The target is holo-[acyl-carrier-protein] synthase from Bacillota, the enzyme that attaches phosphopantetheine to acyl carrier protein.

Target sequence: MSILGCGVDIVETERIAKAVARTRFQERVFSQAEREQLAGKGTQSWAGRFAAKEAVMKAIGTGWSRGVGFGQIEILTLETGRPIVKLSGTALEISRTLGVKEIFVSISHSRDYAVAFAVAVGEEM

The site is largely helical, with basic residues (R15, R22, R24, R28), hydrophobic ones (I16, F25, F50, F70, I94, L98) and a loop containing W64 and R66. The binder is an antibody Fv, its heavy chain (HC) and light chain (LC) each numbered sequentially. Residues without a chain label belong to the target.

Starting design: VH: QVQLLQGGAGLLKPSETLSLTCAVYGGSFDVQKWSWIRQPPGKGLEWIGEINFFELTNYNPSLESRISISVDTSKNQVFLRVRFVTAADTAVYFCSGILGSDDSGENIEIWGQGTMVTVSS VL: DIVMTQSPLSLPVTPGEPASISCRSSQSLLNRNGFLSLVWYLQKPGQAPHLLIYLGSRRASGVPGRFSGSGSGTDFTLKISRVEVEDVGVYYCMQLLEPPRTFGQGTKLEIK

Folding the sequences together gives this model.
């Protein structure tokens, strides 16, 4: 098992606050399960989840890419509070092509910023 | 179904400012990234610049001093301005956008119909 | 700026035959994960371009299976396994590794 990629993203919470105010943005970026976990949470939690999606996109090497959308990279929180990554569609296919077995994320935020770091691990193909 | 619809004046005199618009029609979508591309008659494509929904821009250095790209995210519209136009700016101007699909979360790329811009001599 | 060079610039083909279009970049388009920051577009007569291939080899949604893309660091190929009349137009490669985004000159595919 080796590190196949990593990604980091930082986002201003105010930018996310403005975007999340639009229902269409919420539905486009976040899955139903993600929105259920984020319901009632402050902007920093939404920004952290967004930054994690961006970090995962970078870790699997697509970064900003055609064919790979935010809905294909789902960031959920376990009962322990630990974030986990679920991939679907093209994002999943790309990860498998790279030999990715697991993606780890860490999220931190403050009033003004959220940051996320992602590490893709597996076996080189 | 979903389309990018372009607007703006297509006939200009030298030294005027070109102003073009592009908007999503046929649905309510958040555009992840807008781009402007132009094509002089009978010639190839030239990338002008791009802007994402955080309003971060990248411009072609050859045009950077004369252009600005801005977005109105509430109206899902993008704008292009090109100052001090000359005959060399005569081209078809396209907008393009990266949009998320409602069904799968897959991003798609769509282009506007193009706006012919002619700078008179 | 990354220069993209296409060949041939004109490609007359007979329907049913294969076609191959080359694109070369002035520097490697491999990202750190082995994907190519390269896309292919087709511009049919009188239309805007539309996306065929992204990441060097992946077909966009709705693109027929007869289209395929491949390449290595600086050399890329778009193949059409059997050309159909509807494939007429100008094909462009474009690099997405870094701004400014740059296109190849275009390859005009015509039916003989």
């Amino acid at each position: 098992m080796s590190i196949l990629g990593c990604g980091v993203d930082i986002v201003e919470t105010e930018r996310i606050a403005k975007a999340v105010a639009r229902t269409r943005f919420q539905e486009r970026v976040f899955s139903q399960a993600e929105r259920e976990q984020l319901a009632g949470k402050g902007t920093q939690s939404w920004a952290g989840r967004f930054a994690a999606k961006e970090a995962v996109m970078k870790a699997i090497g697509t970064g900003w890419s055609r064919g790979v959308g935010f809905g294909q990279i789902e960031i959920l929180t376990l009962e322990t509070g630990r974030p986990i990554v679920k991939l679907s569609g093209t994002a999943l296919e790309i990860s498998r092509t790279l030999g990715v077995k697991e993606i780890f994320v860490s999220i931190s935020h403050s009033r003004d910023y959220a940051v996320a770091f992602a590490v893709a691990v597996g076996e080189e193909m | 179904q979903v389309q990018l619809l372009q607007g703006g004046a297509g006939l200009l005199k030298p030294s005027e400012t070109l102003s073009l618009t592009c908007a999503v029609y046929g649905g309510s979508f958040d555009v992840q990234k807008w781009s402007w591309i132009r094509q002089p008659p009978g010639k190839g494509l030239e990338w002008i610049g791009e802007i994402n929904f955080f309003e971060l821009t990248n411009y072609n250095p050859s045009l950077e001093s004369r252009i600005s790209i801005s977005v109105d995210t509430s109206k899902n519209q993008v704008f292009l301005r090109v100052r001090f136009v000359t005959a060399a700016d005569t081209a078809v101007y396209f907008c393009s956008g990266i949009l998320g699909s409602d069904d799968s979360g897959e991003n798609i790329e769509i282009w506007g119909q193009g706006t012919m811009v002619t700078v008179s001599s | 700026d990354i220069v993209m060079t296409q060949s041939p610039l004109s490609l007359p083909v007979t329907p049913g035959e294969p076609a191959s279009i080359s694109c070369r970049s002035s520097q490697s388009l491999l990202n750190r994960n082995g994907f190519l920051s390269l896309v292919w577009y087709l511009q049919k007569p009188g239309q805007a371009p539309h996306l065929l291939i992204y990441l060097g080899s992946r077909r966009a949604s709705g693109v027929p299976g007869r289209f395929s893309g491949s390449g290595s660091g600086t050399d890329f190929t778009l193949k059409i396994s059997r050309v159909e009349v509807e494939d007429v137009g100008v094909y462009y490669c474009m690099q997405l590794l870094e701004p400014p985004r740059t296109f190849g000159q275009g390859t005009k595919l015509e039916i003989k």

All structures and effects on binding are computed predictions, with nothing measured.

Round 1 edits LC S to F at position 37, in CDR-L1, where the serine has no steady target contact. Following this edit, the binder is predicted to bind more tightly. The ring grazes G61 and T62, and LC F35 gains contact with T62, although LC R32 loses its hydrogen bonds. The larger side chain may help seat CDR-L1 against the target loop. The variant becomes the incumbent.

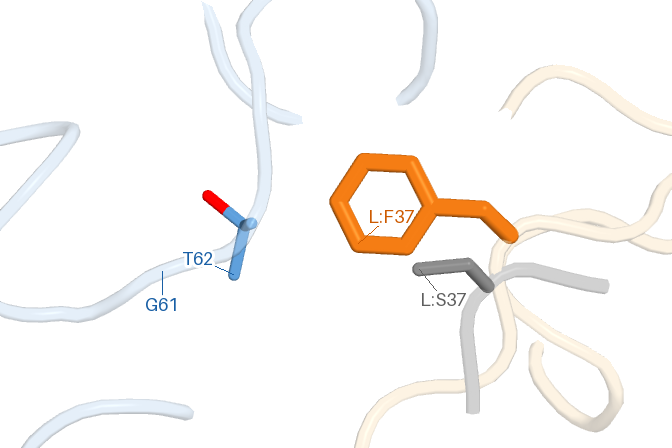
LC S to F at position 37 beside G61 and T62, with the old side chain gray, the new one orange and target residues blue. Dashes in these pictures mark polar contacts in a single prediction; the text counts only contacts that most of the models share.

Round 2 edits HC F to R at position 29, HC F to Y at position 53 and LC Y to Q at position 54. HC F29 brushes R24 and R28, HC F53 rests against F25, F50 and F70, and LC Y54 lies along R66 and G67. According to the structural model, the edits sharply decrease binding. No reliable pose emerges. A hydroxyl among phenylalanines or an arginine beside arginines could be costly, but the causes cannot be separated. The incumbent stays.

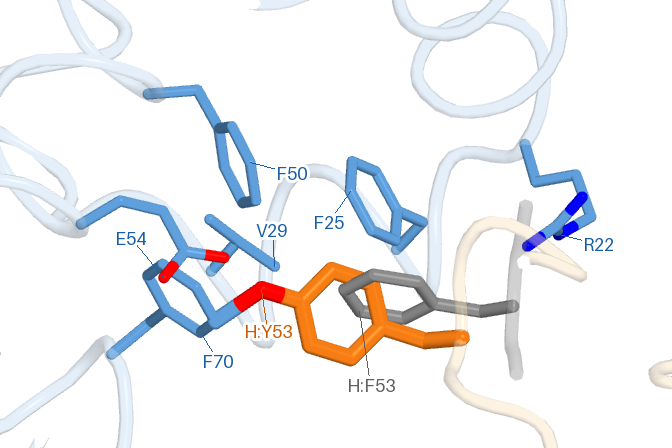
HC F to Y at position 53, with F25, F50 and F70.

Round 3 edits HC G to I at position 100, LC F to V at position 37 and LC L to A at position 55. HC G100 skims R28, LC F37 grazes G61 and T62, and LC L55 leans on T62. Predicted affinity declines steeply from the incumbent, which is retained. The binder cannot be placed with confidence. Crowding in CDR-H3 and lost bulk around T62 are both plausible causes.

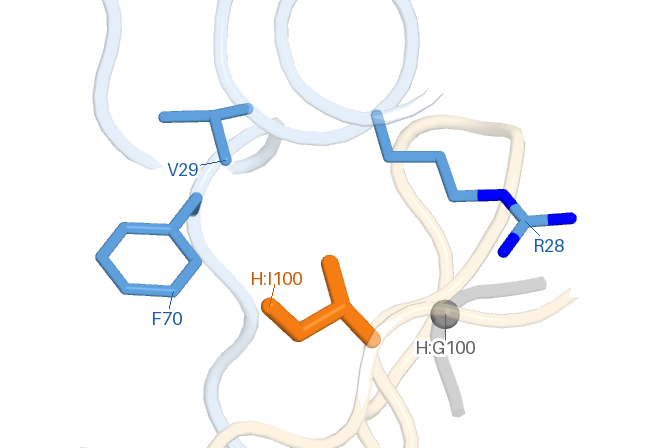
HC G to I at position 100, near R28, V29 and F70.

Round 4 edits HC F to Y at position 54, LC F to L at position 35 and LC R to Y at position 58. HC F54 contacts R15, I16, A19 and F50. LC F35 covers G61, T62, I94 and L98, while LC R58 touches I94 and forms a salt bridge with E93. The combination is predicted to be favorable for binding.

HC Y54 hydrogen-bonds to D9 and meets V11 and F50, while HC F53 shifts toward R15 and I16, and HC E55 pairs with R15. LC L35 keeps its predecessor's partners, and LC Y58 lies across T90, E93 and I94. The new polar anchor may help, though no edit is isolated. All three carry forward.

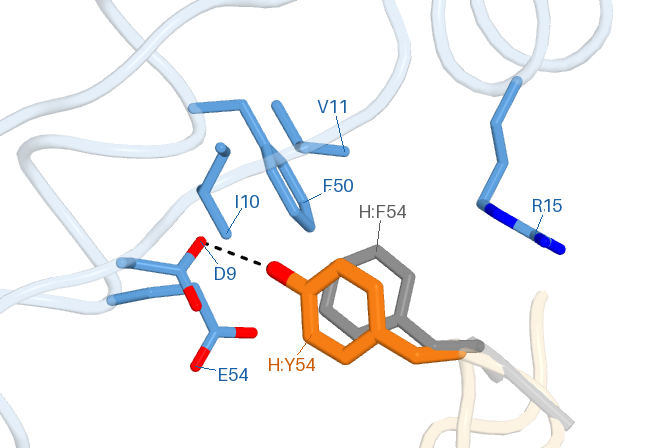
HC F to Y at position 54 near D9, V11 and F50, with the old binder laid onto the new pose.

Round 5 edits HC S to T at position 28, HC F to Y at position 29 and HC D to E at position 102. All three old residues engage R28, by backbone hydrogen bond, packing and salt bridge respectively. Swapped into the incumbent, the edits barely alter modelled binding. HC T28 touches R24, HC Y29 only brushes R28, and HC E102 sits near the like-charged E27. HC Y54 gains a hydrogen bond to E54, perhaps offsetting the losses. Nothing is kept.

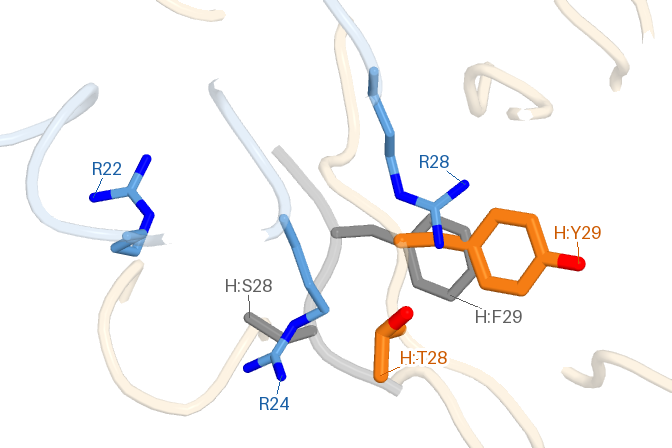
HC S to T at position 28 and F to Y at position 29, with R22, R24 and R28.

Round 6 edits HC S to Y at position 101 and LC Y to L at position 58. The serine lightly touches R28, and the tyrosine covers T90, E93 and I94. The model output is severely impaired binding. With no dependable pose, the reason is uncertain: CDR-H3 may lack room for a ring, or leucine may cover the helix poorly. The incumbent stays.

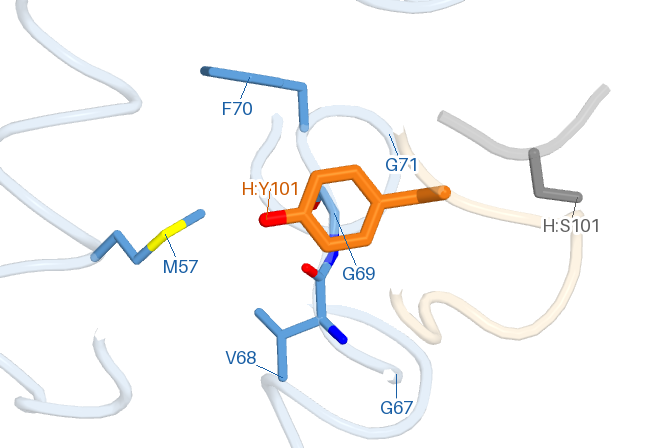
HC S to Y at position 101 near G69, F70 and G71, with the variant laid onto the earlier pose.

Round 7 edits HC S to G at position 101, HC S to N at position 104 and LC R to K at position 32. The serines graze R28 and Q72 respectively, and the arginine has no steady partner. Following these edits, the binder is expected to bind more tightly. HC G101 hydrogen-bonds to R28 through its backbone, HC N104 makes no lasting contact, and LC K32 skims C6 and K58. Glycine's flexibility may let the loop approach R28, but credit belongs to the set, which enters the incumbent.

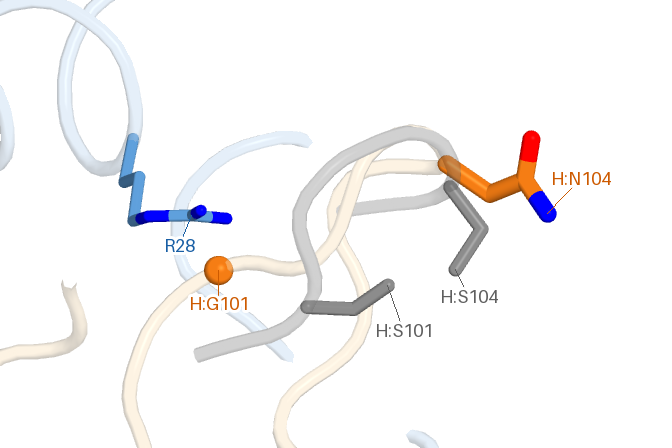
HC S to G at position 101 and S to N at position 104, with R28.

Round 8 edits HC Y to F at position 54 and LC R to Y at position 101. HC Y54 hydrogen-bonds to D9 and touches V11, while LC R101 has no steady target contact. According to the structural model, the pair decreases binding. HC F54 settles against V11, R15, I16 and F50 without the D9 bond, and HC F53 loses R15 and I16. LC Y101 also stays off the target, so the missing hydroxyl is the likelier cause, though an indirect LC effect remains possible. Both edits are dropped.

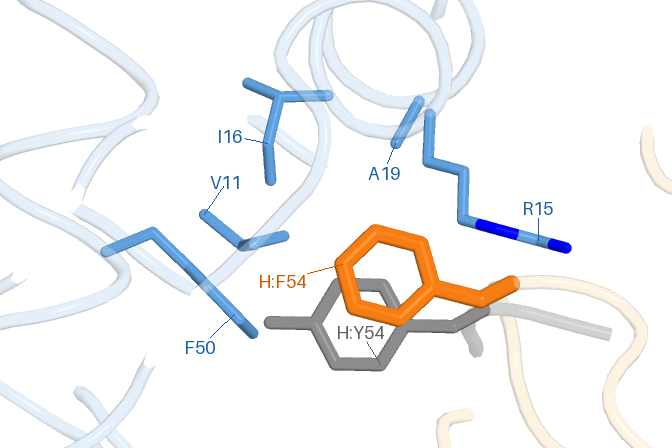
HC Y to F at position 54 near V11, R15, I16 and F50, with the old binder laid onto the new pose.

Round 9 edits HC G to P at position 100, where glycine brushes R28 and F70. Predicted affinity declines from the incumbent. Proline presses against R28, and HC S28 loses its backbone hydrogen bond to R28 and its contact with R24. A side chain here probably disturbs the fit around R28, consistent with round 3. Glycine stays.

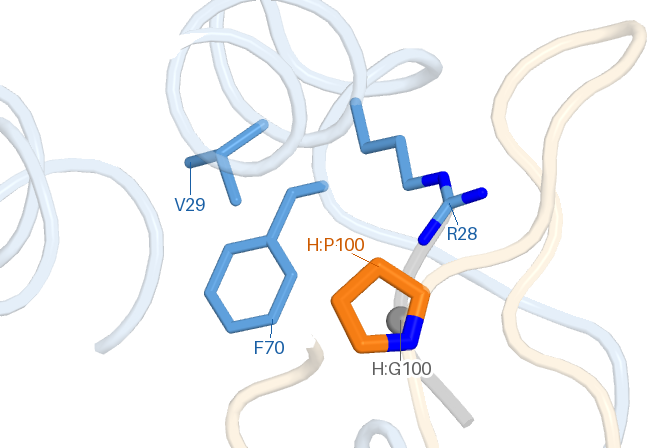
HC G to P at position 100, with R28, V29 and F70.

Round 10 edits HC L to G at position 99, a CDR-H3 residue without steady target contact. The edit is predicted to be about neutral for binding. Glycine makes no contact either. R28 gains a hydrogen bond from HC S28 and a salt bridge from HC D30 but loses HC F29, apparently an even exchange. The incumbent is unchanged.

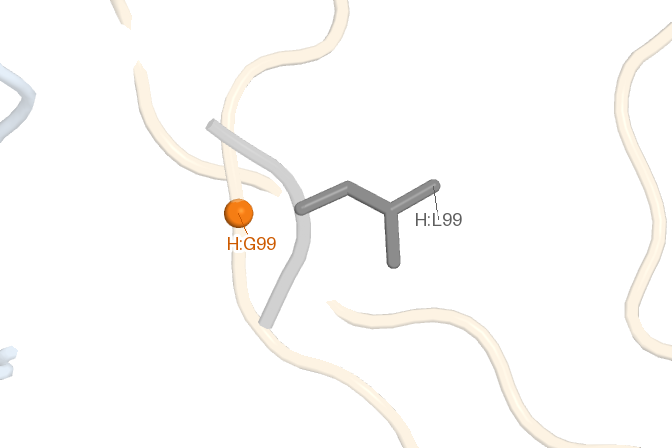
HC L to G at position 99, with no target residue close enough to draw.

Round 11 edits HC Q to F at position 32 and, again, HC L to G at position 99. The glutamine touches F70, and the leucine has no steady partner. Swapped into the incumbent, the pair boosts predicted binding. HC F32 nestles among F25, W64 and F70. The R28 exchange from round 10 recurs, joined by a backbone hydrogen bond from HC G100. Since the glycine edit alone is neutral, the gain probably comes from filling the aromatic cluster with a ring. Both edits carry forward.

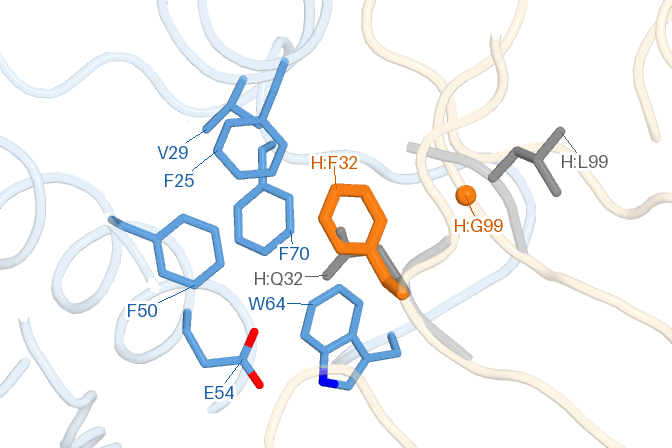
HC Q to F at position 32 and L to G at position 99, with F25, W64 and F70.

Round 12 edits LC Y to F at position 54, a framework residue lying along R66 and G67. The model output is essentially unaltered binding. Phenylalanine keeps both contacts and adds T90, suggesting that the hydroxyl contributes little here. The incumbent keeps tyrosine.

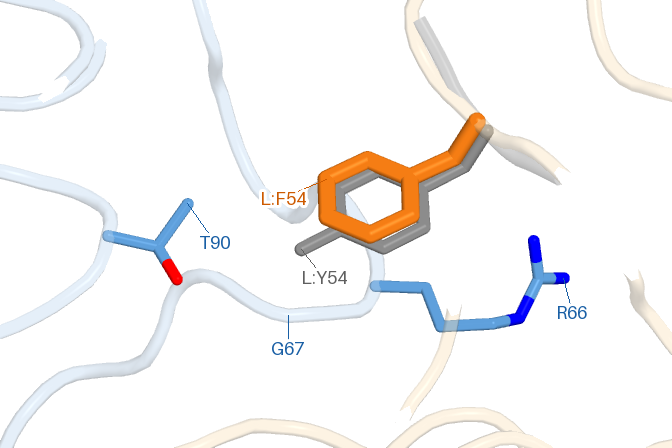
LC Y to F at position 54, with R66, G67 and T90.

Round 13 edits HC D to W at position 30, HC G to K at position 100 and LC Y to L at position 54. HC D30 forms salt bridges with R22 and R28 and touches F25, HC G100 hydrogen-bonds to R28, and LC Y54 covers R66 and G67. Following these edits, the binder is predicted to bind far less tightly. Its placement is unresolved. Removing an acid and adding a base near the arginines could explain this, as could losing the LC ring. None is kept.

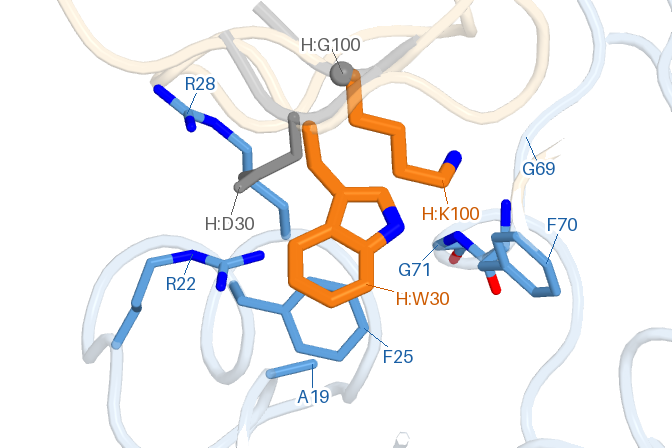
HC D to W at position 30 and G to K at position 100 near R22, F25 and R28, with the variant laid onto the earlier pose.

Round 14 edits HC G to R at position 101, whose backbone hydrogen-bonds to R28. According to the structural model, this decreases binding. The arginine contacts R28 and G71 and bonds to the E27 backbone, but the backbone bonds from HC G100 to R28 and HC N107 to G67 disappear. Bulk here seems to displace CDR-H3, in line with rounds 6 and 7. Glycine stays.

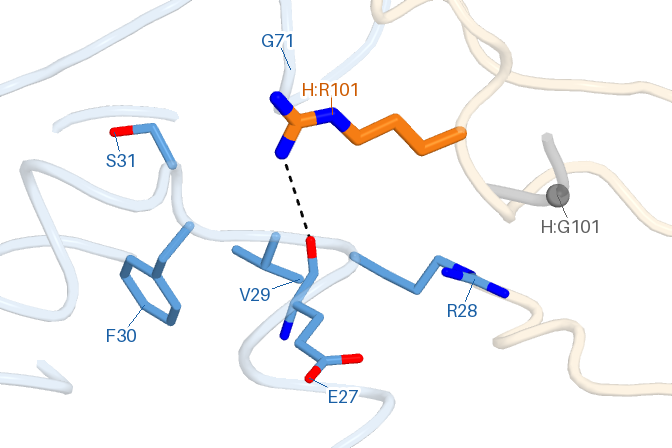
HC G to R at position 101 near E27, R28 and G71, with the old binder laid onto the new pose.

Round 15 edits HC S to A at position 28, HC I to K at position 98 and LC Y to E at position 54. HC S28 touches R24 and hydrogen-bonds to R28, HC I98 rests on R66, and LC Y54 lies along R66 and G67. Predicted affinity falls far below that of the incumbent.

HC A28 only grazes R28, and HC K98 skims W64, S65 and R66. LC E54 touches S65 and R66 and bonds to the R66 backbone. The HC E109 salt bridge to R66 is lost, as are the backbone bonds of HC G100 and HC N107. R66 may prefer nonpolar neighbors along its side chain, though the edits are not separated. All are discarded.

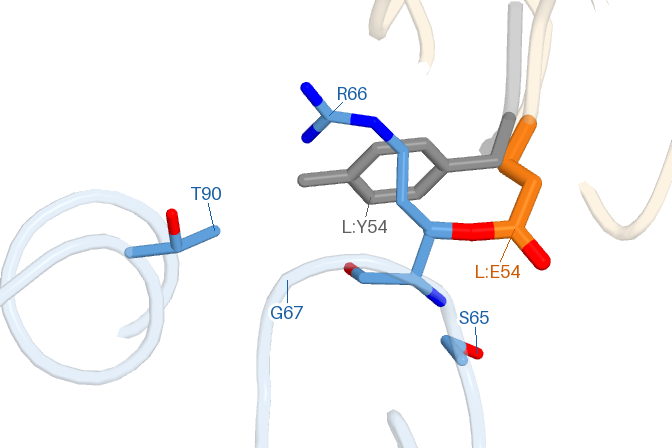
LC Y to E at position 54, with S65, R66, G67 and T90.

The best design overall is the round 11 incumbent, which combines the edits of rounds 1, 4, 7 and 11. It has a confidently modelled interface and is predicted to bind far better than the start.

Final design: VH: QVQLLQGGAGLLKPSETLSLTCAVYGGSFDVFKWSWIRQPPGKGLEWIGEINFYELTNYNPSLESRISISVDTSKNQVFLRVRFVTAADTAVYFCSGIGGGDDNGENIEIWGQGTMVTVSS VL: DIVMTQSPLSLPVTPGEPASISCRSSQSLLNKNGLLFLVWYLQKPGQAPHLLIYLGSYRASGVPGRFSGSGSGTDFTLKISRVEVEDVGVYYCMQLLEPPRTFGQGTKLEIK

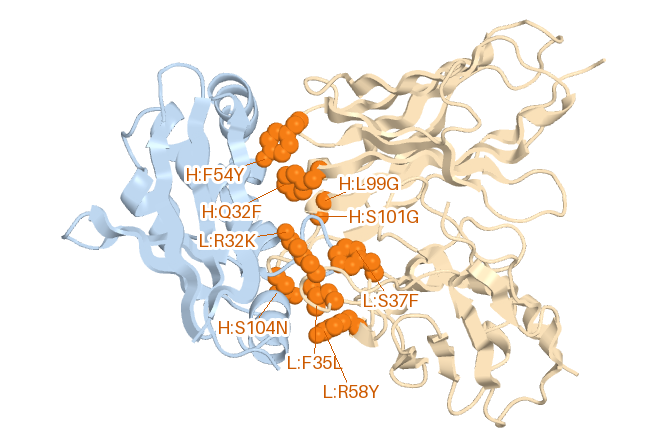
The final complex, with the target pale blue, the binder pale orange and side chains that differ from the start as orange spheres.

Against this target, the predictions favor aromatic rings on the hydrophobic surface: HC F32 among F25, W64 and F70, and HC F53 against I16, F25 and F50. Beside them, HC Y54 offers a hydroxyl to D9. Acids meet the arginines, with HC D30 at R22 and R28, HC E55 at R15 and HC E109 at R66. Glycines at HC 100 and 101 present backbone to R28, while HC G105 and HC N107 bond to the backbone from G67 to G69.

R66 appears best flanked by HC I98 and a ring, Y or F, at LC 54. LC F37 suits the edge of G61 and T62, while LC L35 and LC Y58 cover the helix around I94. The predictions disfavor bulky or rigid residues at HC 100 and 101. On less certain evidence from combined edits, they also disfavor new positive charge near the arginines, removing HC D30, and giving up the rings at LC 37, 54 and 58.